Target, a cupin domain-containing protein from Alphaproteobacteria: MERKYTKPVRNIADADLMDFMSPKEKFKAKLCRMGPSIGAEKLGACYTELEPGRKSFPFHVHHVNEEMIYVIEGEGEYRFGPQTYKVGAGDLIAAPAGGPERAHQMTNTGDKALRYLCFSTMYPVDVVEYPDSGKILSYSANPENPAAPRLRHIARPGTSIDYFEGEDD

Starting binder, a nanobody: EVQLVESGGGLVQAGGSLRLSCAASGSSRIFGTMGWYRQAPGKQRVVVASIDNDGDTYYSNSVKGRFTISRDNAKNTVYLQMNSLKPEDTAVYYCWLNVLGIEDYWGQGTQVTVSS

Backbone model:
């Protein structure tokens, strides 16, 4: 991998923000991944801007990777498990790994852009649950080919098959 | 509704150069990793090069030093400059976009043929 930035320092003012959005735009954010580009090896960092009323991602929890958020500017609501918390500039927010009781989601509830940094671990294997939709993502990175994960699968639990089906023949 | 449109393939003699382009339509500035895969006759589709939206690049060992990937985020376009081409580079080259590790988008492919 060749990096565009050769310094261990980068300002969010230099972020080249790009659009991430769902078809109906319920989820709509501007994103710039910044951690690995400045030499981070185990932690990710993503600068995020949300417009008023938007959510960045579906309500979700990682089983392995942990996230933390630092709010730079604006006002939002942080949904965490069964609770919702108001958040604003200067707040440090945890999104620990776990089950559905630790699922989280950010919404811009203010009238100006909500700007924050999201930090994460970068373990190459993870499971993500989406409690609002009942979906599960299974993911396994390929370190020799970052562009082609070994496994990426989104499904609902109702597709489970007996452990020995197809094996005990 | 992202669509990927490749151009720049063709026939070239060994040692020559080609430049592939791929434009993504449907949005002005798409978050994601872009790149190129290729499929040689009788072989599996394999990655050639990729570039994330920060400009960090990956190259397969078989093309490192000869191929250069770049992107213009304002145009949602990725380029592959292919120098010192060898007959072994003959393949269909596919443009590829991955959004957050979740969604893959593929172009229709463009033929590159390197004659000896």
């Amino acid at each position: 991998m060749e990096r565009k930035y050769t310094k261990p320092v980068r300002n969010i003012a230099d972020a080249d923000l790009m659009d991430f959005m769902s078809p109906k735009e319920k989820f709509k954010a501007k994103l710039c991944r910044m951690g690995p580009s400045i030499g981070a090896e185990k932690l990710g960092a993503c600068y995020t801007e949300l417009e008023p009323g938007r959510k960045s991602f579906p309500f979700h929890v990682h089983h392995v990777n942990e996230e933390m958020i630092y709010v730079i500017e604006g006002e939002g609501e942080y949904r965490f498990g069964p609770q919702t918390y108001k958040v604003g500039a200067g707040d440090l927010i945890a999104a620990p790994a776990g089950g559905p009781e630790r699922a989280h989601q950010m919404t811009n509830t203010g009238d100006k852009a909500l700007r924050y940094l999201c930090f994460s671990t970068m373990y190459p294997v993870d499971v993500v649950e989406y409690p609002d939709s009942g979906k599960i993502l299974s993911y396994s990175a390929n370190p020799e080919n970052p562009a082609a994960p070994r496994l990426r699968h989104i499904a609902r639990p109702g597709t489970s098959i007996d452990y020995f089906e197809g094996e005990d023949d | 509704e992202v669509q990927l449109v490749e151009s720049g393939g063709g026939l070239v003699q060994a040692g020559g150069s080609l430049r592939l382009s791929c434009a993504a339509s449907g949005s002005s500035r798409i978050f994601g990793t872009m790149g190129w895969y290729r499929q040689a006759p009788g072989k599996q589709r394999v990655v050639v090069a990729s570039i994330d939206n920060d400009g960090d690049t990956y190259y397969s060992n078989s093309v490192k030093g000869r191929f250069t990937i770049s992107r213009d985020n304002a145009k949602n376009t990725v380029y592959l400059q292919m120098n010192s081409l060898k007959p072994e580079d003959t393949a269909v080259y596919y443009c590829w976009l991955n959004v957050l590790g979740i969604e893959d988008y593929w172009g229709q492919g463009t033929q590159v043929t390197v004659s000896s």

The binder's CDR1 loop lies along target Asp16 to Asp19, CDR2 meets the target's N-terminus, Ser37 and the loop around Asn145, and CDR3 reaches target Phe20 and Arg152. Numbering is sequential along each chain, not an antibody scheme. All structures and binding changes here are computed, not measured.

## Design 1

Does Ile102→Arg in CDR3 weaken the interaction with the target?

Prediction: No, it is essentially unaffected. The backbone hydrogen bond from Ile102 to target Arg152 disappears and arginine finds no lasting partner, so that bond seems dispensable. The starting design stays.

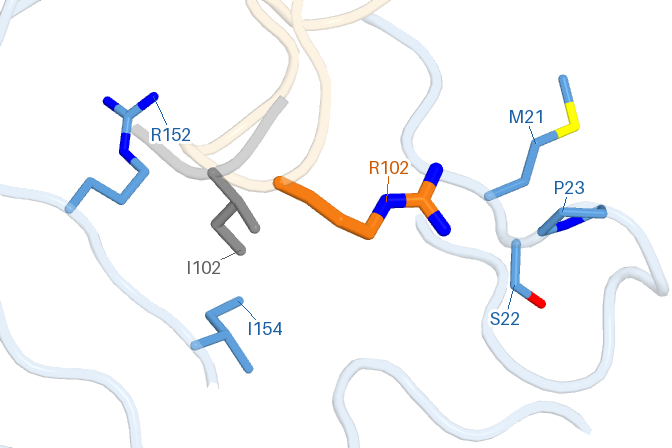
Ile102→Arg near target Met21, Arg152 and Ile154, with the old side chain gray, the new one orange and target residues blue. These views use one predicted model apiece and draw its polar contacts as dashes; some don't hold up in repeat predictions, and the text doesn't count them.

## Design 2

Does Arg29→Tyr in CDR1 help, hurt or make no difference?

Prediction: It hurts. Arg29 forms a salt bridge with target Asp16 and a backbone hydrogen bond with Asp19. The variant cannot be placed reliably, but losing the positive charge is a plausible cause.

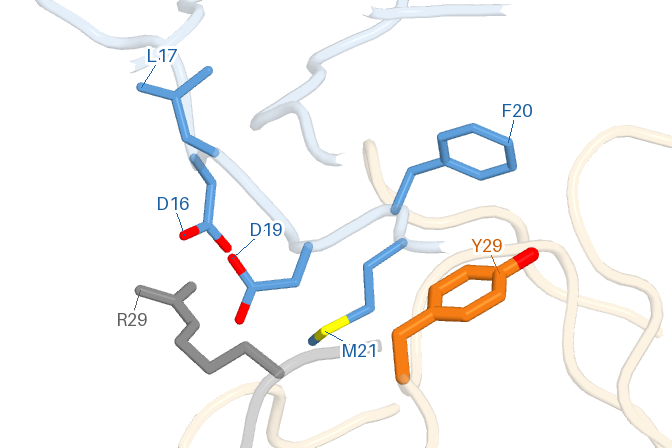
Arg29→Tyr, laid onto the earlier design's pose, near target Asp16 and Asp19.

## Design 3

Do Phe31→Glu in CDR1 and Gly55→Asp in CDR2 improve or worsen binding?

Prediction: They worsen it greatly. Phe31 rests against target Met18 and Leu31, while Gly55 only grazes target Glu2 and Lys4. The new pose is uncertain. A carboxylate probably suits that greasy patch poorly, though either mutation could be responsible.

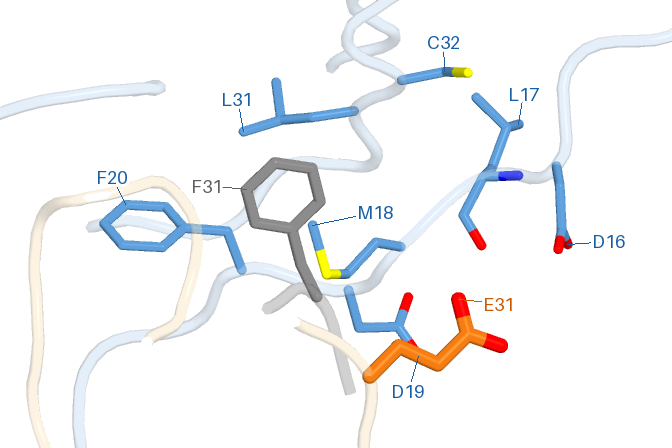
Phe31→Glu near target Met18, Asp19 and Leu31.

## Design 4

Does Asn98→Asp in CDR3 cost anything in binding?

Prediction: No, it gains binding. Asparagine hardly reaches target Arg152, whereas the similarly sized but negative aspartate forms a salt bridge with it, the likely source of the gain. Binder Asp104 also settles against that arginine, and binder Ile102 against target Phe20. Asp98 is carried forward.

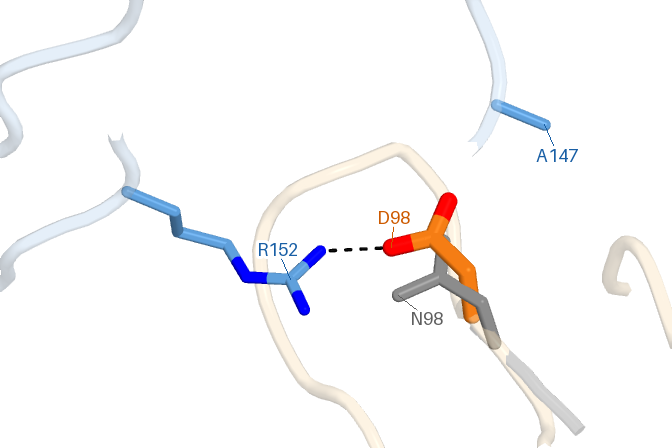
Asn98→Asp near target Ala147 and Arg152.

## Design 5

Is Leu100→Phe in CDR3 an upgrade over the best design so far?

Prediction: No, it is a large downgrade. Leucine fits against target Phe20 and Phe57. The new ring keeps target Phe57 but trades Phe20 for Leu31, and contacts shift in both other binder loops. Shape seems to matter here as well as hydrophobicity.

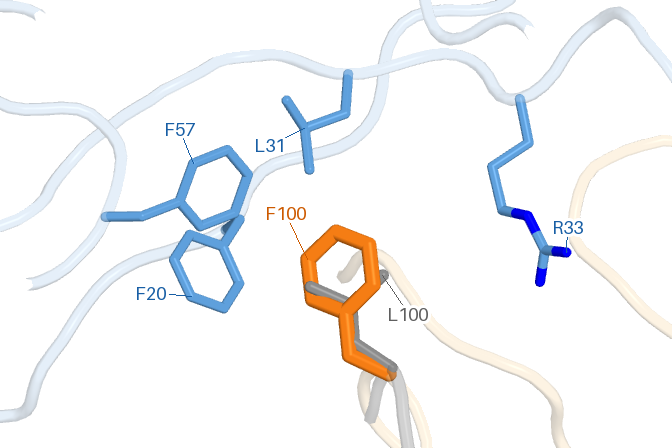
Leu100→Phe among target Phe20, Leu31, Arg33 and Phe57.

## Design 6

Does the Phe31→Tyr variant bind more tightly than the best design so far?

Prediction: No, binding is weaker. Tyrosine keeps the contacts with target Met18, Asp19 and Leu31 but loses Arg33, and binder Asn73 loses its hydrogen bond to target Asp16. The added hydroxyl may be hard to accommodate.

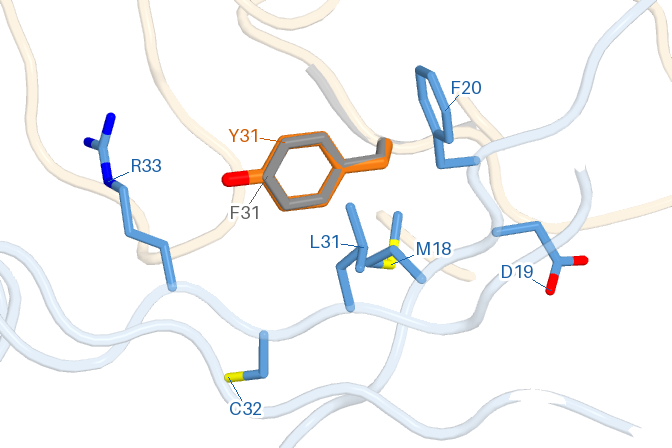
Phe31→Tyr near target Met18, Leu31 and Arg33.

## Design 7

Do Arg29→Lys in CDR1 and Thr57→Arg in CDR2 weaken the interaction?

Prediction: No, it tightens. Lysine preserves the salt bridge to target Asp16 and the contacts with Met18 and Asp19, giving up a hydrogen bond to Leu17. Binder position 57 keeps its backbone bond to target Glu2, and binder Asp54 gains contact with target Ser37. These contacts do not clearly explain the gain or single out either mutation. Both are carried forward.

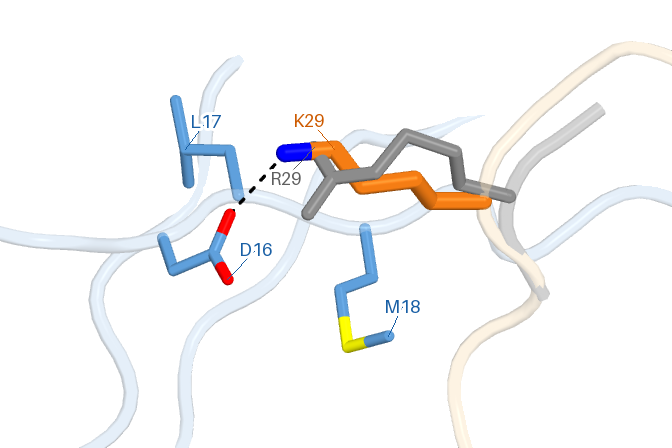
Arg29→Lys near target Asp16, Leu17 and Met18.

## Design 8

How does Gly55→Arg in CDR2 rate: helpful, harmful or neutral?

Prediction: Harmful. Glycine skims target Glu2 and Lys4, while arginine merely brushes Asp16. The loop may lose flexibility without earning a salt bridge in this setting, but the contacts reveal little.

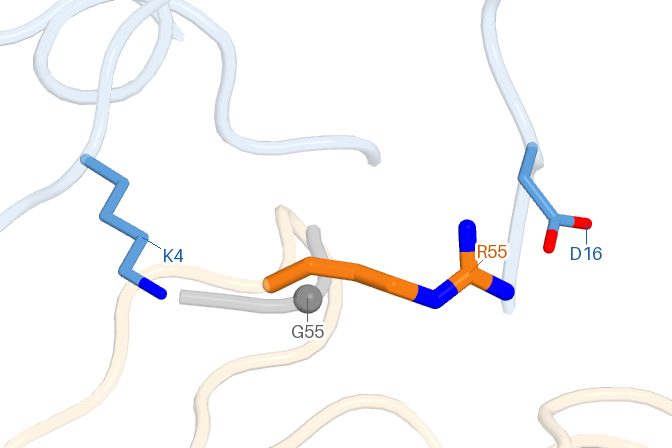
Gly55→Arg near target Lys4 and Asp16.

## Design 9

Do Lys29→Val in CDR1 and Tyr58→Asn in CDR2 improve or worsen binding?

Prediction: They worsen it sharply, leaving no dependable pose. Valine cannot replace the salt bridge to target Asp16, and asparagine lacks the ring that lies against target Glu144 and Asn145. Either loss could contribute.

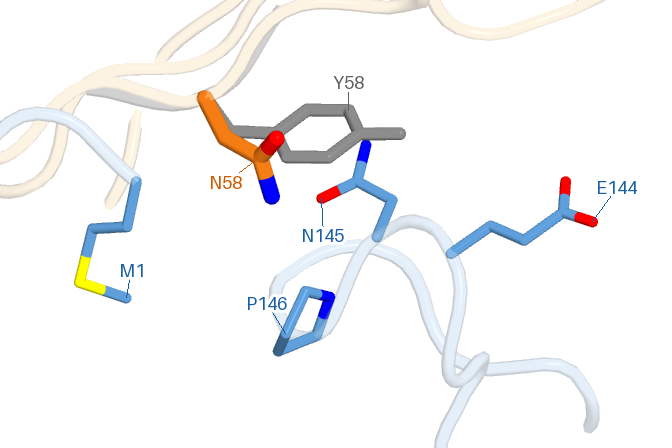
Tyr58→Asn near target Glu144, Asn145 and Pro146.

## Design 10

Do Phe31→Leu in CDR1 and Trp96→Phe in CDR3 cost any binding?

Prediction: Yes, a great deal. Binder position 31 loses target Met18, Leu31 and Arg33, and touches Asp19 without its former backbone bond. Binder position 96 shifts from target Ala148 and Pro149 to Ala147. Both smaller side chains may underfill their sites, though their effects cannot be separated.

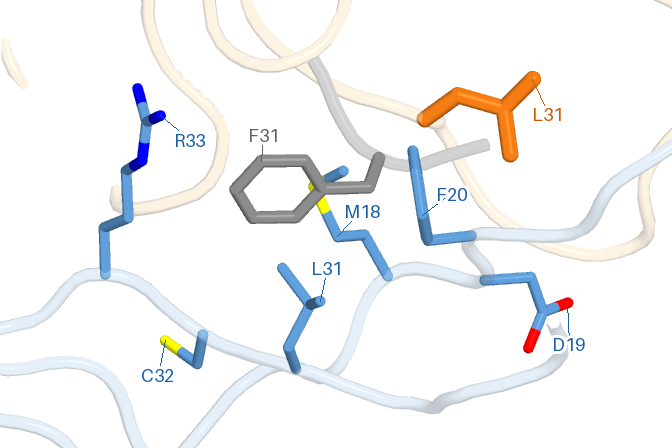
Phe31→Leu near target Met18, Asp19, Leu31 and Arg33.

## Design 11

Are Gly55→Arg, Asp56→Val and Arg57→Thr, all in CDR2, an upgrade over the best design so far?

Prediction: Yes, they are an upgrade. Val56 gives up aspartate's hydrogen bonds to the target backbone, but adds target Met1 and Pro36 to its packing against Arg3 and Ser37. Arg55 lies against target Lys4 despite their like charges, and Thr57 retains the backbone bond to target Glu2. Binder Asn53 also engages target Arg33.

Since Arg55 alone hurts, valine's nonpolar packing is a plausible explanation, but no design isolates it. All three mutations are carried forward.

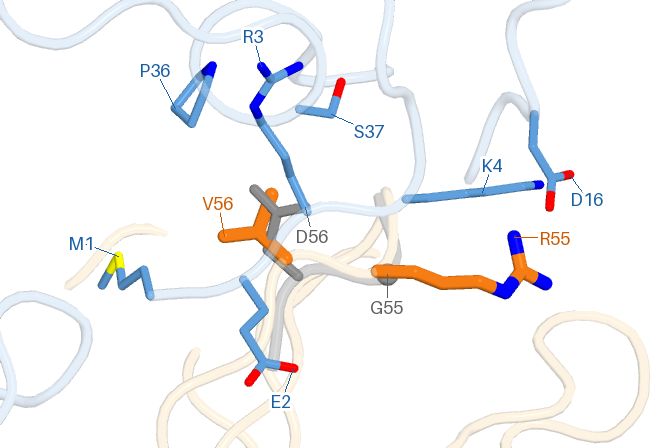
Asp56→Val and Gly55→Arg near target Met1, Arg3, Lys4, Pro36 and Ser37.

## Design 12

With Arg55→Ser in CDR2 and Gly101→Arg in CDR3, does the binder hold more tightly?

Prediction: No, binding is essentially unchanged. Serine still touches target Lys4, without the like charge. Binder position 101 swaps a backbone bond to target Arg152 for contact with Tyr139. The effects may be small or may cancel, and neither mutation is kept.

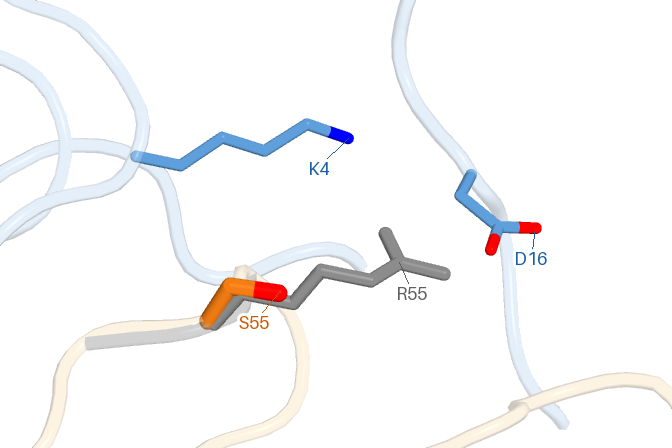
Arg55→Ser near target Lys4 and Asp16.

## Design 13

Does Thr57→Val in CDR2 weaken the interaction?

Prediction: No, it is essentially unaffected. Valine adds some packing against target Glu2 and preserves the backbone bond, which needs no side-chain hydroxyl. Thr57 stays.

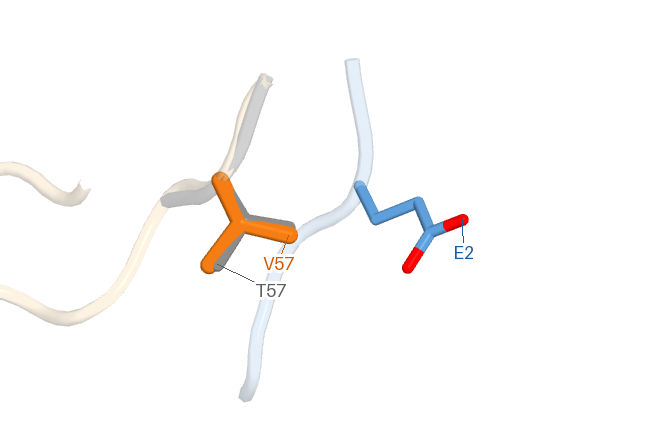
Thr57→Val beside target Glu2.

## Design 14

Is Glu103→Tyr in CDR3 helpful, harmful or neutral?

Prediction: Neutral. Glutamate scarcely meets target Arg152. Tyrosine reaches target Phe20, but binder Ile102 loses that same contact and binder Arg55 leaves target Lys4, suggesting an even trade. Glu103 stays.

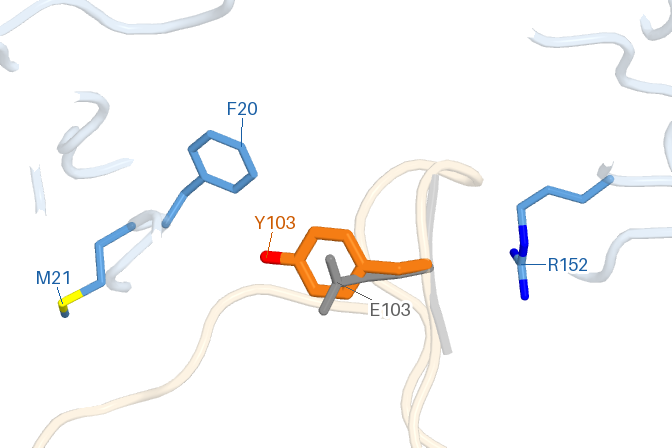
Glu103→Tyr near target Phe20, Met21 and Arg152.

## Design 15

Does Tyr59→Leu in CDR2 improve or worsen binding?

Prediction: Neither; it looks neutral. Tyrosine has only a glancing contact with target Glu2 and leucine has no consistent one, so little seems to be at stake. Tyr59 stays.

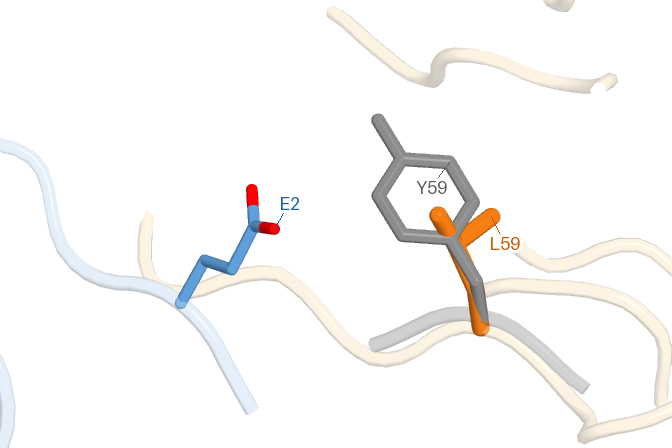
Tyr59→Leu near target Glu2.

## Design 16

Do Thr57→Trp and Tyr58→Arg in CDR2 cost anything in binding?

Prediction: Yes, some binding is lost. Tryptophan spreads over target Glu2 to Lys4 but loses the backbone bond. Arginine abandons tyrosine's contacts with target Glu144 to Pro146 and sits near the target's positive Arg3. Lost anchoring and repulsion may both contribute, and neither mutation is kept.

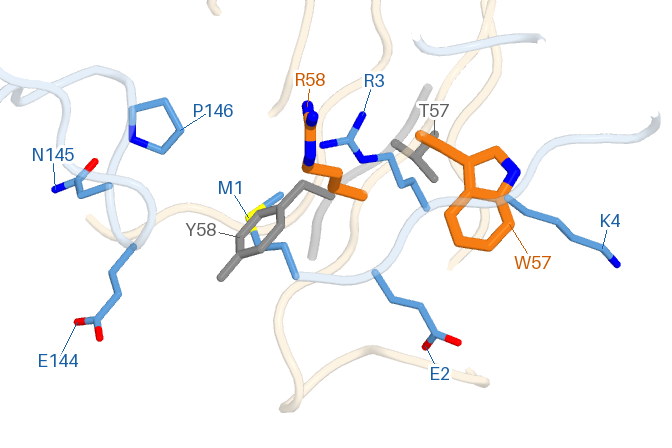
Tyr58→Arg and Thr57→Trp near target Met1 to Lys4 and Glu144 to Pro146.

## The best design

Design 11 is the best overall, carrying Arg29→Lys, Gly55→Arg, Asp56→Val and Asn98→Asp. It is predicted to bind far better than the start, with a confidently modelled interface.

Its sequence: EVQLVESGGGLVQAGGSLRLSCAASGSSKIFGTMGWYRQAPGKQRVVVASIDNDRVTYYSNSVKGRFTISRDNAKNTVYLQMNSLKPEDTAVYYCWLDVLGIEDYWGQGTQVTVSS

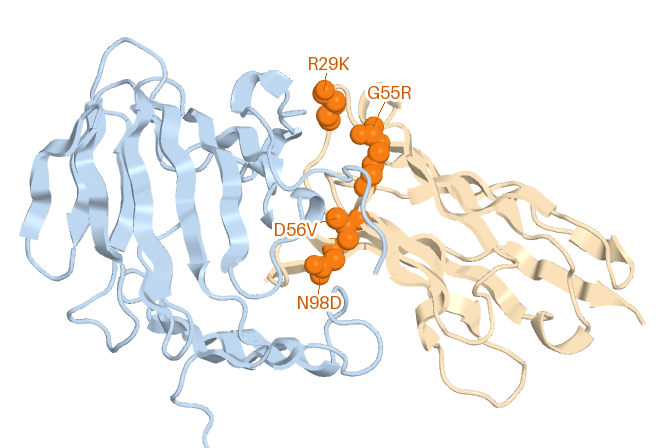
The whole final complex, with the target pale blue, the binder pale orange and side chains that differ from the start as orange spheres.

## What does this target want from a binder?

In CDR1, the predictions favor a positive side chain at position 29, facing target Asp16, and phenylalanine at 31, against target Met18, Leu31 and Arg33. In CDR3, they favor aspartate at 98, joining Asp104 at target Arg152, and leucine at 100, against target Phe20 and Phe57.

In CDR2, they favor valine at 56 near target Met1 and Pro36, a backbone bond from 57 to target Glu2, and tyrosine at 58 against target Glu144 to Pro146. These preferences, like that for binder Trp96, rest on combined mutations and are less certain.

Binder positions 59, 102 and 103 tolerate the substitutions tried. The changes to avoid, by these predictions, are removing the charge at 29, replacing Phe31 even with a close relative, putting a bulky ring at 100, and pulling CDR2 off its anchors.